Client: The starting design is a 70-residue minibinder: QPMAPSSARFMRIMRRAYDRGGALTPGEQAEIAALLRKSPDYDDFSEADLKEQADYMYEQVQFRKAREEQ

Its target is a bacterial HIT domain-containing protein: MNDCPFCWIAAGHLSAHHVLQDEHTLAFLDIRPATPGHTLVIPRTHARDLWDITQERHGQVAAMVHRVAALLKAALAPEGLNVRHNTGRAAGQDVPHYHVHVVPRRTGDGLRPGWTPPPAPPQELEQVLARITQAR

The two are predicted to dock like this:
């Protein structure tokens, strides 16, 4: 029913370079890797994004991310890792199926460092926190 | 598991392009984008985003030939 490439990979309708899998989750290489070993971890059950995935399925993905991180450390000896999910096009989501990027990092790998914004005024932080607290 | 009918149409377009070789044609991109637009998962994707998504999906396609697996 869903026209989703990651659902099709999980069901065996598309091929992928599998890294690890279990009953609930699948890990496979990104075909456009930021660095060698760039791995995607997904729930087998479709969820669009972080707002859509259930807490239980999110936890299963997180456990697989931890296993993938250990495997990549042993296999590739990276100096670091990024673990990242993007929800929505505004955050750069490219496939609307919840997925976590696990990206091996090395000094000089050419990926751009983030920009460090200035600190916010305390009053702005307090006002934002009050809005968040009201939504609880 | 069996594919839904819309997914089967998507895979037929992808298979035809794969068998021909090369990239998706503009017509194939548009047809796939129209299929994706039907899903609310893509509500915040522009037409250009959907065409880019079509190319991304095509790049992940690897079809098994039945004879080679026997």
């Amino acid at each position: 029913m869903n026209d989703c490439p990651f659902c099709w990979i999980a069901a065996g309708h598309l091929s992928a370079h599998h890294v690890l899998q279990d009953e609930h989750t699948l890990a496979f290489l990104d075909i456009r890797p930021a660095t060698p070993g760039h791995t995607l971890v997904i729930p087998r059950t479709h969820a669009r994004d972080l707002w859509d995935i259930t807490q239980e399925r999110h936890g299963q993905v997180a456990a697989m991310v931890h296993r993938v991180a250990a495997l990549l450390k042993a296999a590739l000896a990276p100096e670091g890792l990024n673990v990242r999910h993007n929800t929505g096009r505004a955050a750069g989501q490219d496939v609307p199926h919840y997925h976590v990027h696990v990206v091996p990092r090395r000094t000089g790998d050419g990926l751009r460092p983030g920009w460090t914004p200035p600190p916010a005024p305390p009053q702005e932080l307090e006002q934002v926190l009050a809005r968040i607290t009201q939504a609880r | 598991q069996p594919m839904a009918p819309s997914s089967a149409r998507f895979m037929r377009i992808m298979r035809r392009a794969y068998d021909r070789g090369g990239a998706l044609t503009p017509g194939e991109q548009a047809e796939i984008a129209a299929l994706l637009r039907k899903s609310p998962d893509y509500d915040d994707f522009s037409e250009a985003d959907l065409k880019e998504q079509a190319d991304y999906m095509y790049e992940q396609v690897q079809f098994r030939k039945a004879r080679e697996e026997q």

How does it sit?

Consultant: Binder helix 1 lies against target Asp3, Trp8 and Leu14. An acidic binder loop meets target His46, Arg48, Arg89 and Pro96, while helix 3 crosses target Pro5, Ile31 and Arg32. All structures and effects here are computed, not measured, with each effect resting on a prediction model's rating of the interface.

Client: The first round makes D41E and D44Q in that loop. Asp41 hydrogen-bonds to target His46 and Arg48; Asp44 salt-bridges that arginine and touches target Arg89.

Consultant: Predicted binding is weaker, and the binder cannot be placed reliably. The longer side chains or the lost charge may disturb the loop's fit.

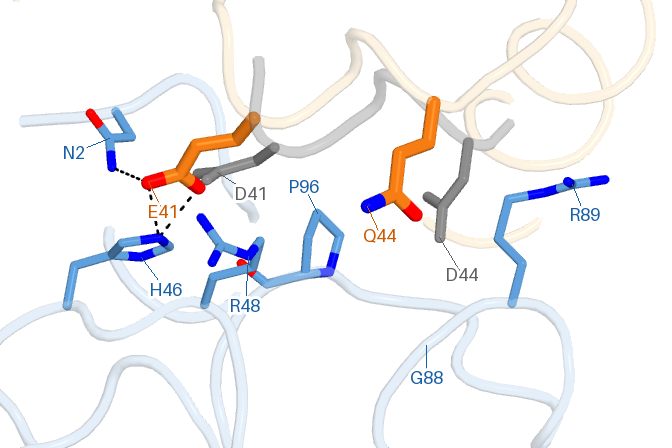
D41E and D44Q near target His46, Arg48 and Arg89, with old side chains gray, new ones orange and target residues blue. In every panel, a dashed line is a polar contact in that particular model; some don't hold up in repeat predictions, and the text doesn't count them.

Client: What about Q53M in helix 3, where Gln53 grazes target Asp94 and Val95?

Consultant: Predicted binding is unchanged, so the start remains the parent, the design we edit. Methionine packs against target Val95, perhaps offset by binder Pro40 losing its hydrogen bond to target Arg48.

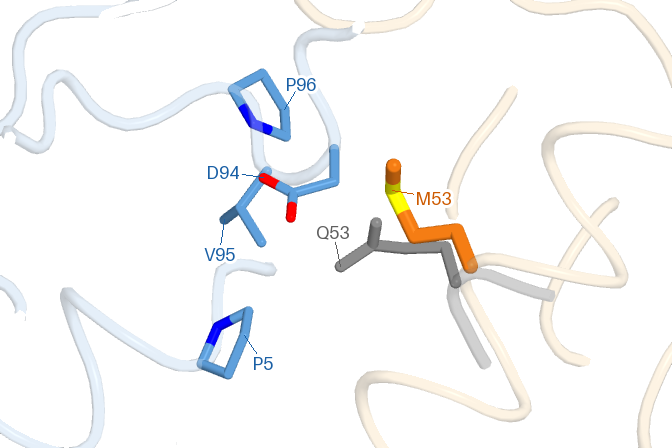
Q53M near target Asp94 and Val95.

Client: And Y56Q? Tyr56, on the same helix, rests on target Arg32 and Val95.

Consultant: The predicted effect is neutral. Glutamine only brushes target Asp94, but new contacts with target Ala16 and His17 farther along the helix may compensate.

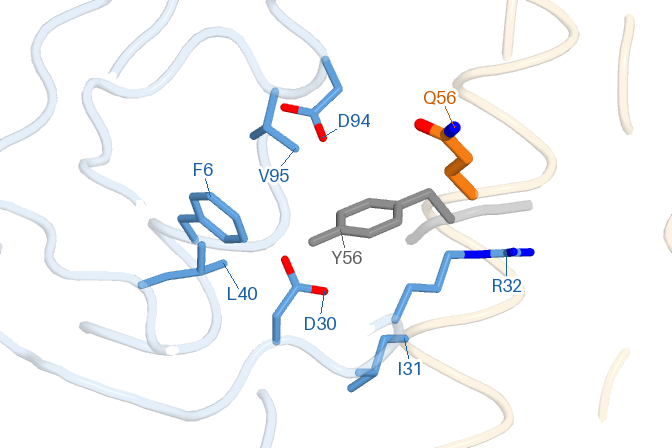
Y56Q near target Arg32, Asp94 and Val95.

Client: Suppose that tyrosine becomes arginine, Y56R?

Consultant: Predicted affinity again holds level, and the parent stays. Arginine forms a salt bridge with target Asp94, suggesting this position can trade packing for charge pairing.

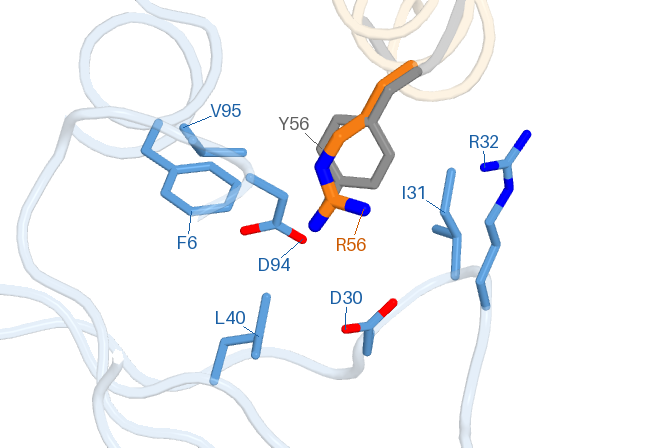
Y56R near target Arg32 and Asp94.

Client: In helix 1, Phe10 packs against target Asp3 and Trp8. What does F10I do?

Consultant: Predicted binding is much stronger, making this the parent. Isoleucine keeps both partners, while binder Met57 reaches target Trp8 and binder Arg67 reaches target His17. The smaller side chain may let the helices settle more snugly around the tryptophan.

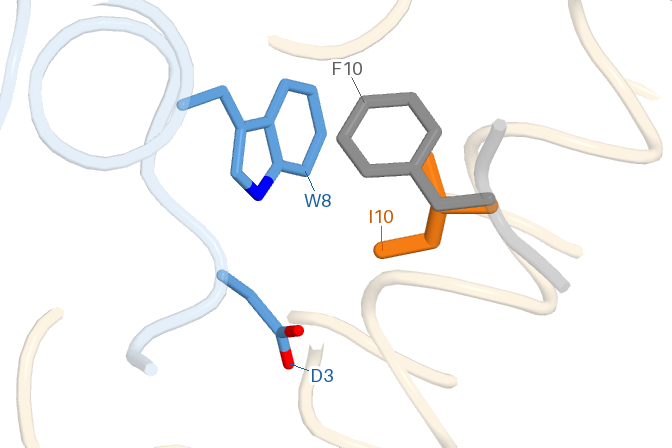
F10I beside target Asp3 and Trp8.

Client: Next is D44W, replacing the loop aspartate that engages target Arg48 and Arg89.

Consultant: Predicted affinity is lower. Tryptophan lies against target Arg89 and Gln93, but that probably cannot repay the lost salt bridge and hydrogen bond.

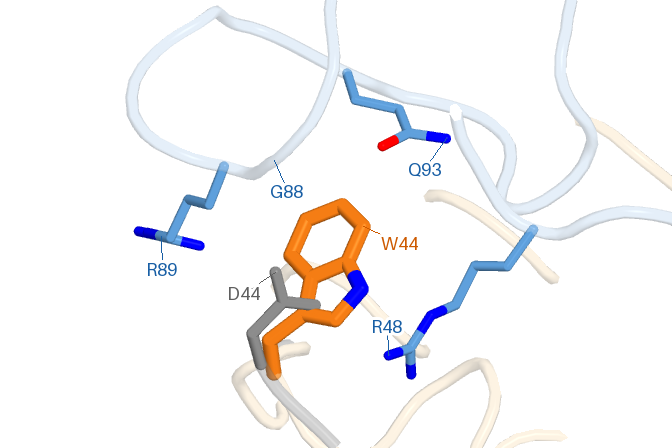
D44W near target Arg48, Arg89 and Gln93.

Client: How about D41L with M57Y? Asp41 bonds to target His46, and Met57 in helix 3 contacts target Pro5 and Trp8.

Consultant: Together they reduce predicted binding. Tyrosine keeps methionine's partners, while leucine touches target His46 without hydrogen-bonding to it. That is a plausible cause, though the edits aren't separated.

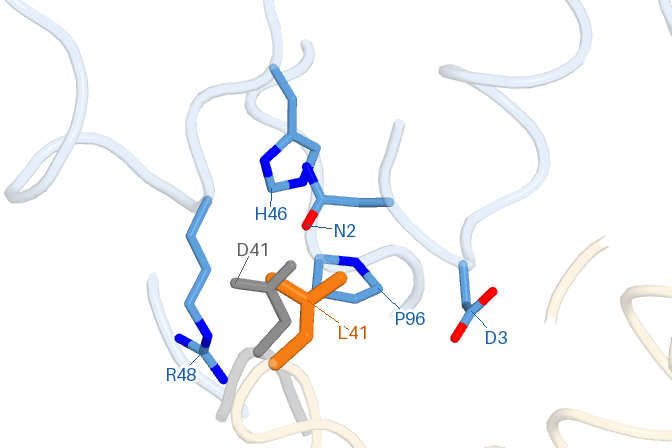
D41L near target Asn2, His46 and Pro96.

Client: Leu36 in helix 2 hardly reaches target Asp3. What happens with L36R?

Consultant: The predicted effect is strongly negative. Arginine only skims target Asp3, Pro5 and Trp8, and helix 3 loses contacts with target Ile31 and His17. Leucine may support the binder's own packing, which a charge would upset.

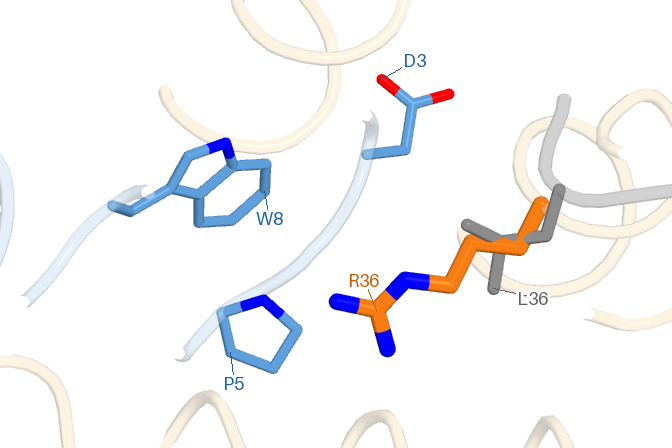
L36R near target Asp3, Pro5 and Trp8.

Client: Now Q60H and R64Q in helix 3. Gln60 touches target Ile31, and Arg64 touches target Leu14 and Ser15.

Consultant: Predicted binding is improved, and both edits join the parent. His60 spans target Leu14 and Ile31, while Gln64 hydrogen-bonds to the backbone of target Ser15. Either the ring's broader packing or the new bond could be responsible.

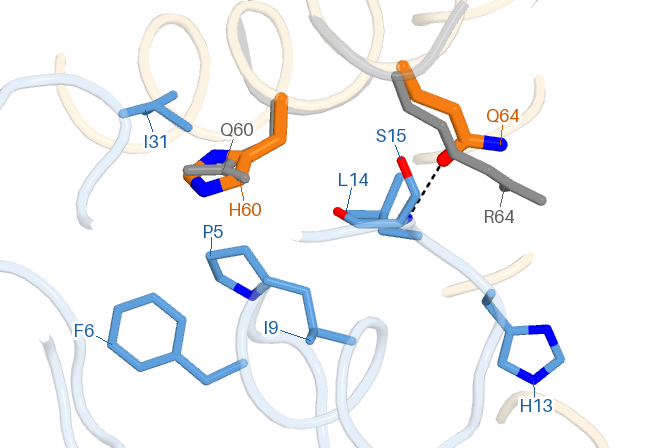
Q60H and R64Q near target Leu14, Ser15 and Ile31.

Client: What of M3Q with E59D? Met3, in the opening loop, covers target Trp8 and His13; Glu59 in helix 3 pairs with target Arg32.

Consultant: This gives weaker predicted binding. Aspartate preserves the salt bridge, but glutamine shifts to target Met1, so lost packing over the two rings seems the likelier cause.

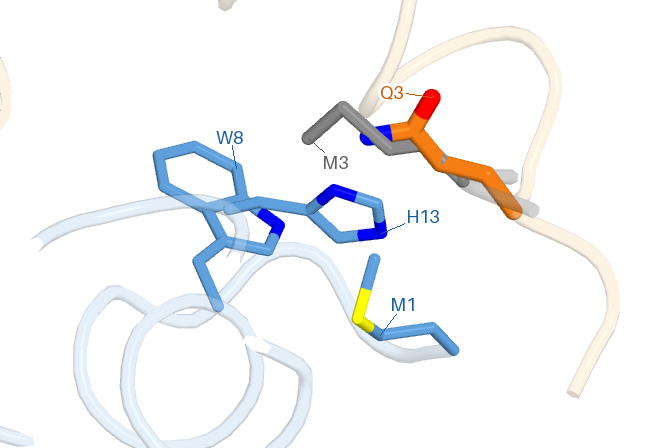
M3Q near target Met1, Trp8 and His13.

Client: And R15P in helix 1, where Arg15 just brushes target His13?

Consultant: Predicted binding is unchanged, and the edit isn't kept. Proline makes no lasting target contact. It often disrupts helices, and the contacts don't explain the tolerance here.

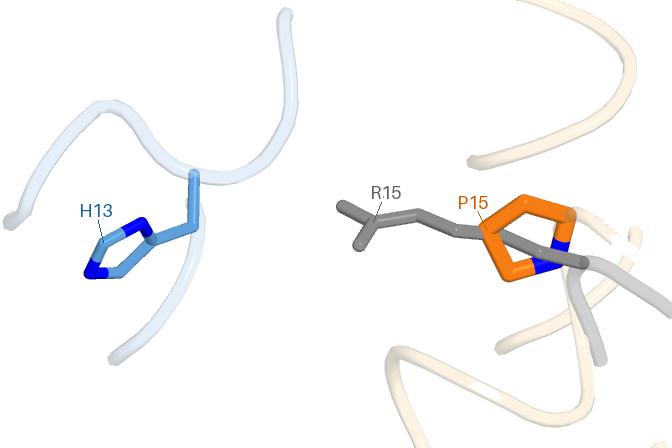
R15P near target His13.

Client: Take F45A with Q64E. Loop residue Phe45 sits on target Arg89 and Pro96; Gln64 meets target Leu14 and Ser15.

Consultant: Predicted affinity is far lower. Neither replacement holds a target contact, and binder Asp44 loses its salt bridge to target Arg48. Two anchors seem to loosen at once, with their shares unknown.

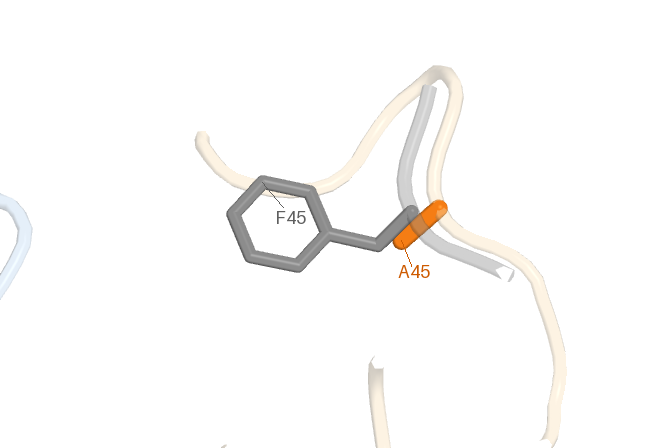
F45A, with the old binder laid onto the new pose.

Client: Then Y56V with Q64L? Tyr56 now touches target Pro5, Ile31, Arg32 and Val95, and Gln64 bonds to target Ser15.

Consultant: Predicted binding is reduced. Valine falls out of contact, and leucine lies along target Leu14, Ser15 and Ala16 without the hydrogen bond. Either loss could matter, although an earlier parent tolerated replacing Tyr56.

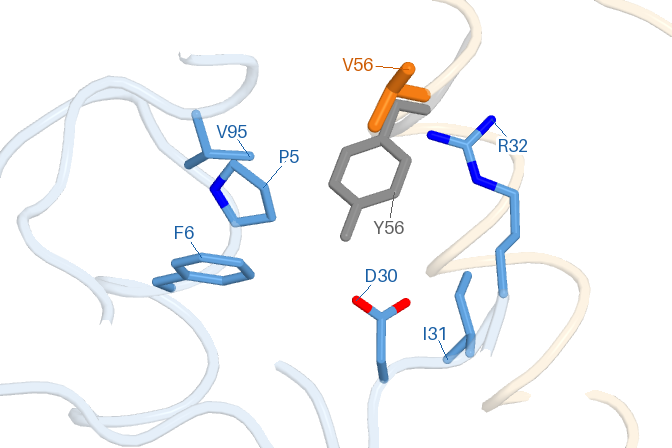
Y56V near target Pro5, Ile31, Arg32 and Val95.

Client: What if Q64L comes with D41V, replacing the side chains that bond to target Ser15 and His46?

Consultant: Predicted binding is much weaker. Both replacements still pack, but neither side chain can hydrogen-bond, and neighboring binder aspartates lose contacts with target Arg48 and Arg89. The loop's polar network probably suffers, though Q64L may contribute.

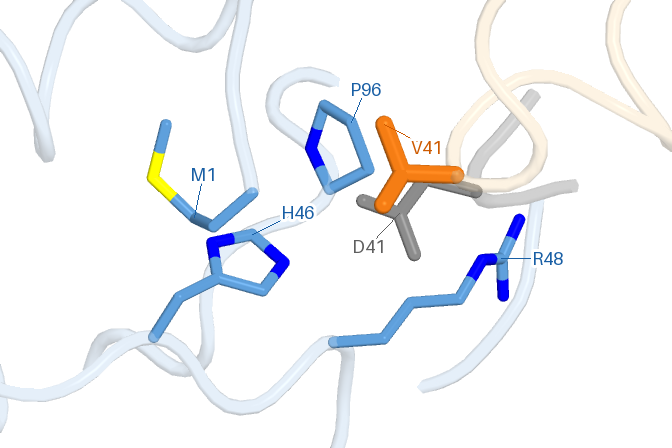
D41V near target His46, Arg48 and Pro96.

Client: Consider S7Y and S39M. Ser7 in helix 1 hydrogen-bonds to target Asn2, Asp3 and Trp8; loop residue Ser39 has no stable target partner.

Consultant: There is a large negative predicted effect. Tyrosine leans on target Trp8 and His13, retaining only its backbone bond to Asp3, which Met39 merely grazes. Serine's small hydroxyl likely fits where tyrosine's cannot, but neither edit is tested alone.

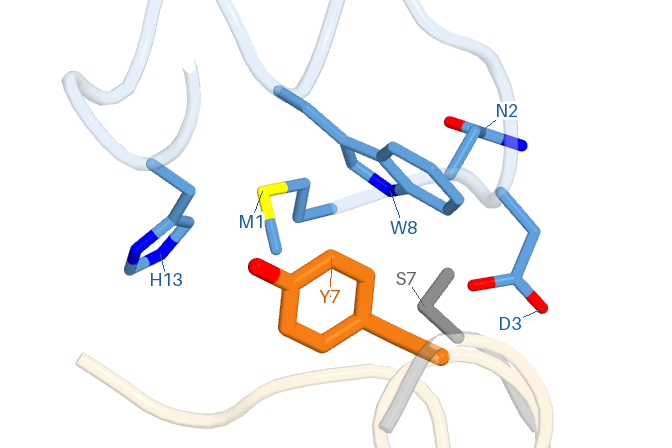
S7Y near target Asn2, Asp3, Trp8 and His13.

Client: Ala4, in the opening loop, has no regular contact with the target. How does A4S fare?

Consultant: Predicted affinity is higher, so this becomes the parent. Serine hydrogen-bonds to the backbone of target Met1, probably securing the loop with little added bulk.

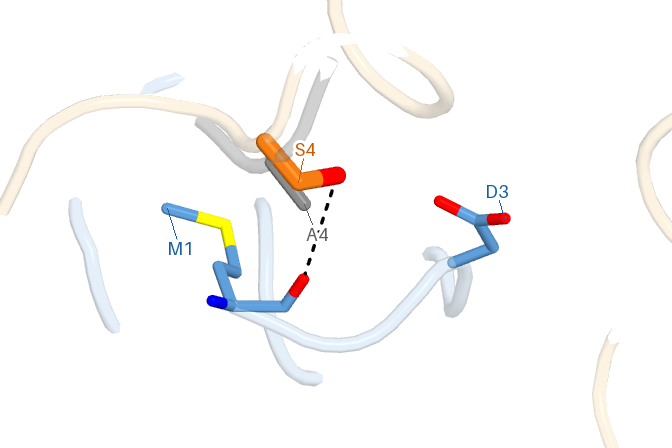
A4S near target Met1 and Asp3.

Client: And L36A with Q64H? Leu36 skims target Asp3, and Gln64 here rests against target Leu14.

Consultant: The pair lowers predicted affinity, although histidine hydrogen-bonds to target Ser15. Alanine loses touch with the target, and binder Ser4, Pro40 and Phe45 shed contacts. That fits a supporting role for Leu36 without proving one.

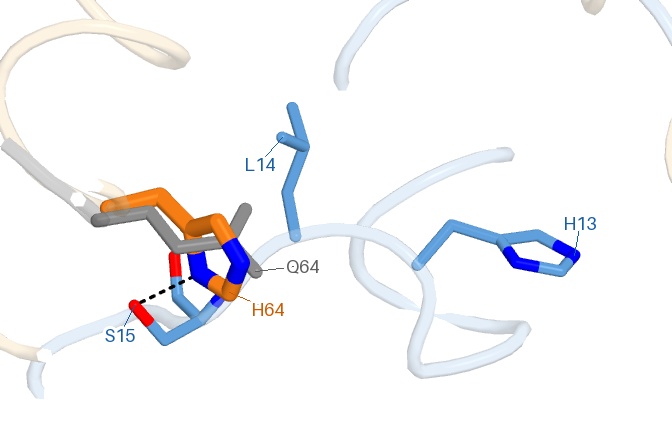
Q64H near target Leu14 and Ser15.

Client: What about L35I and F63L? Leu35 in helix 2 grazes target Asp3; Phe63 in helix 3 contacts target Ile31.

Consultant: The predicted effect is positive, and both are carried forward. Ile35 still only grazes target Asp3, and Leu63 brushes target His17, so the contacts don't explain the gain.

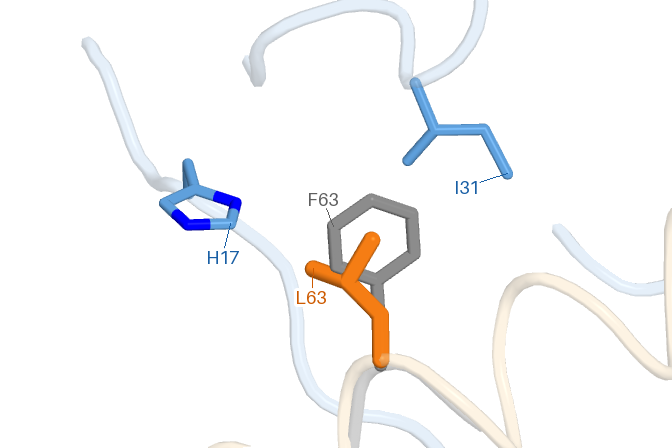
F63L near target His17 and Ile31.

Client: And Q53I? Gln53 lightly touches target Pro5, Asp94 and Val95.

Consultant: Predicted binding is about the same, so the parent stands. Isoleucine just reaches target Asp94; as with methionine, this position seems to contribute little.

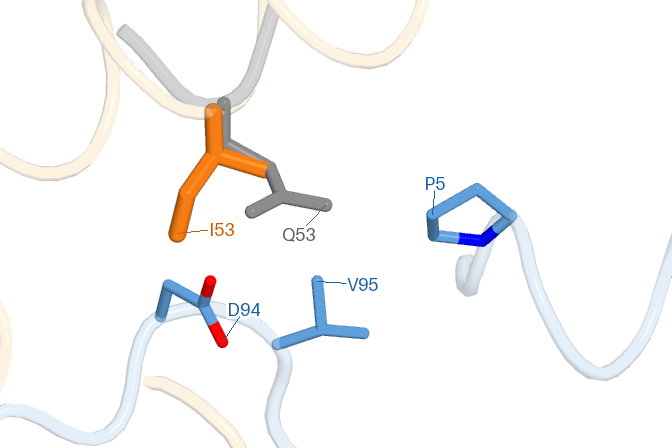
Q53I near target Pro5, Asp94 and Val95.

Client: Which design comes out best overall?

Consultant: The one carrying A4S, F10I, L35I, Q60H, F63L and R64Q, with a confidently modelled interface and far stronger predicted binding than the start: QPMSPSSARIMRIMRRAYDRGGALTPGEQAEIAAILRKSPDYDDFSEADLKEQADYMYEHVQLQKAREEQ

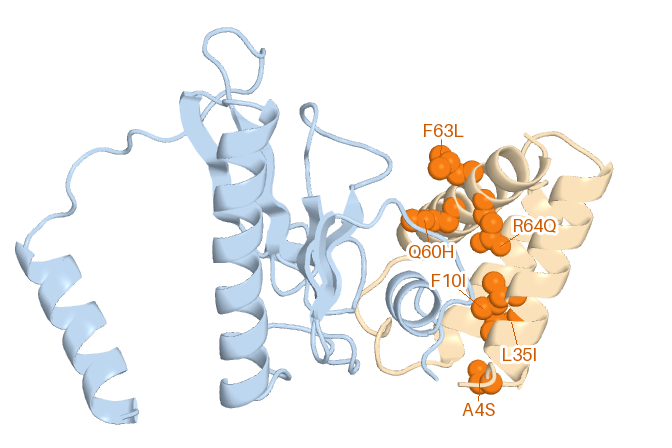
The final complex, target pale blue and binder pale orange, with side chains that differ from the start as orange spheres.

Client: So what does this target want from a binder?

Consultant: Around target Met1 through Trp8, the predictions favor small hydrogen-bonding serines at binder positions 4 and 7, methionine at 3, and especially isoleucine over phenylalanine at 10. Facing target His46, Arg48 and Arg89, they favor a binder loop with Asp41, Asp44 and the ring of Phe45. Along target Leu14, Ser15 and Ile31, they favor binder His60 for packing together with Gln64 for hydrogen bonding. Binder Ile35 and Leu63 are favored as a pair, while positions 53 and 56 accept some variety.

The predictions argue against arginine in place of binder Leu36 and tryptophan in place of Asp44. On the less certain evidence of paired edits, they also disfavor bulk at binder position 7, nonpolar side chains at 41 or 64, and removing the ring at 45.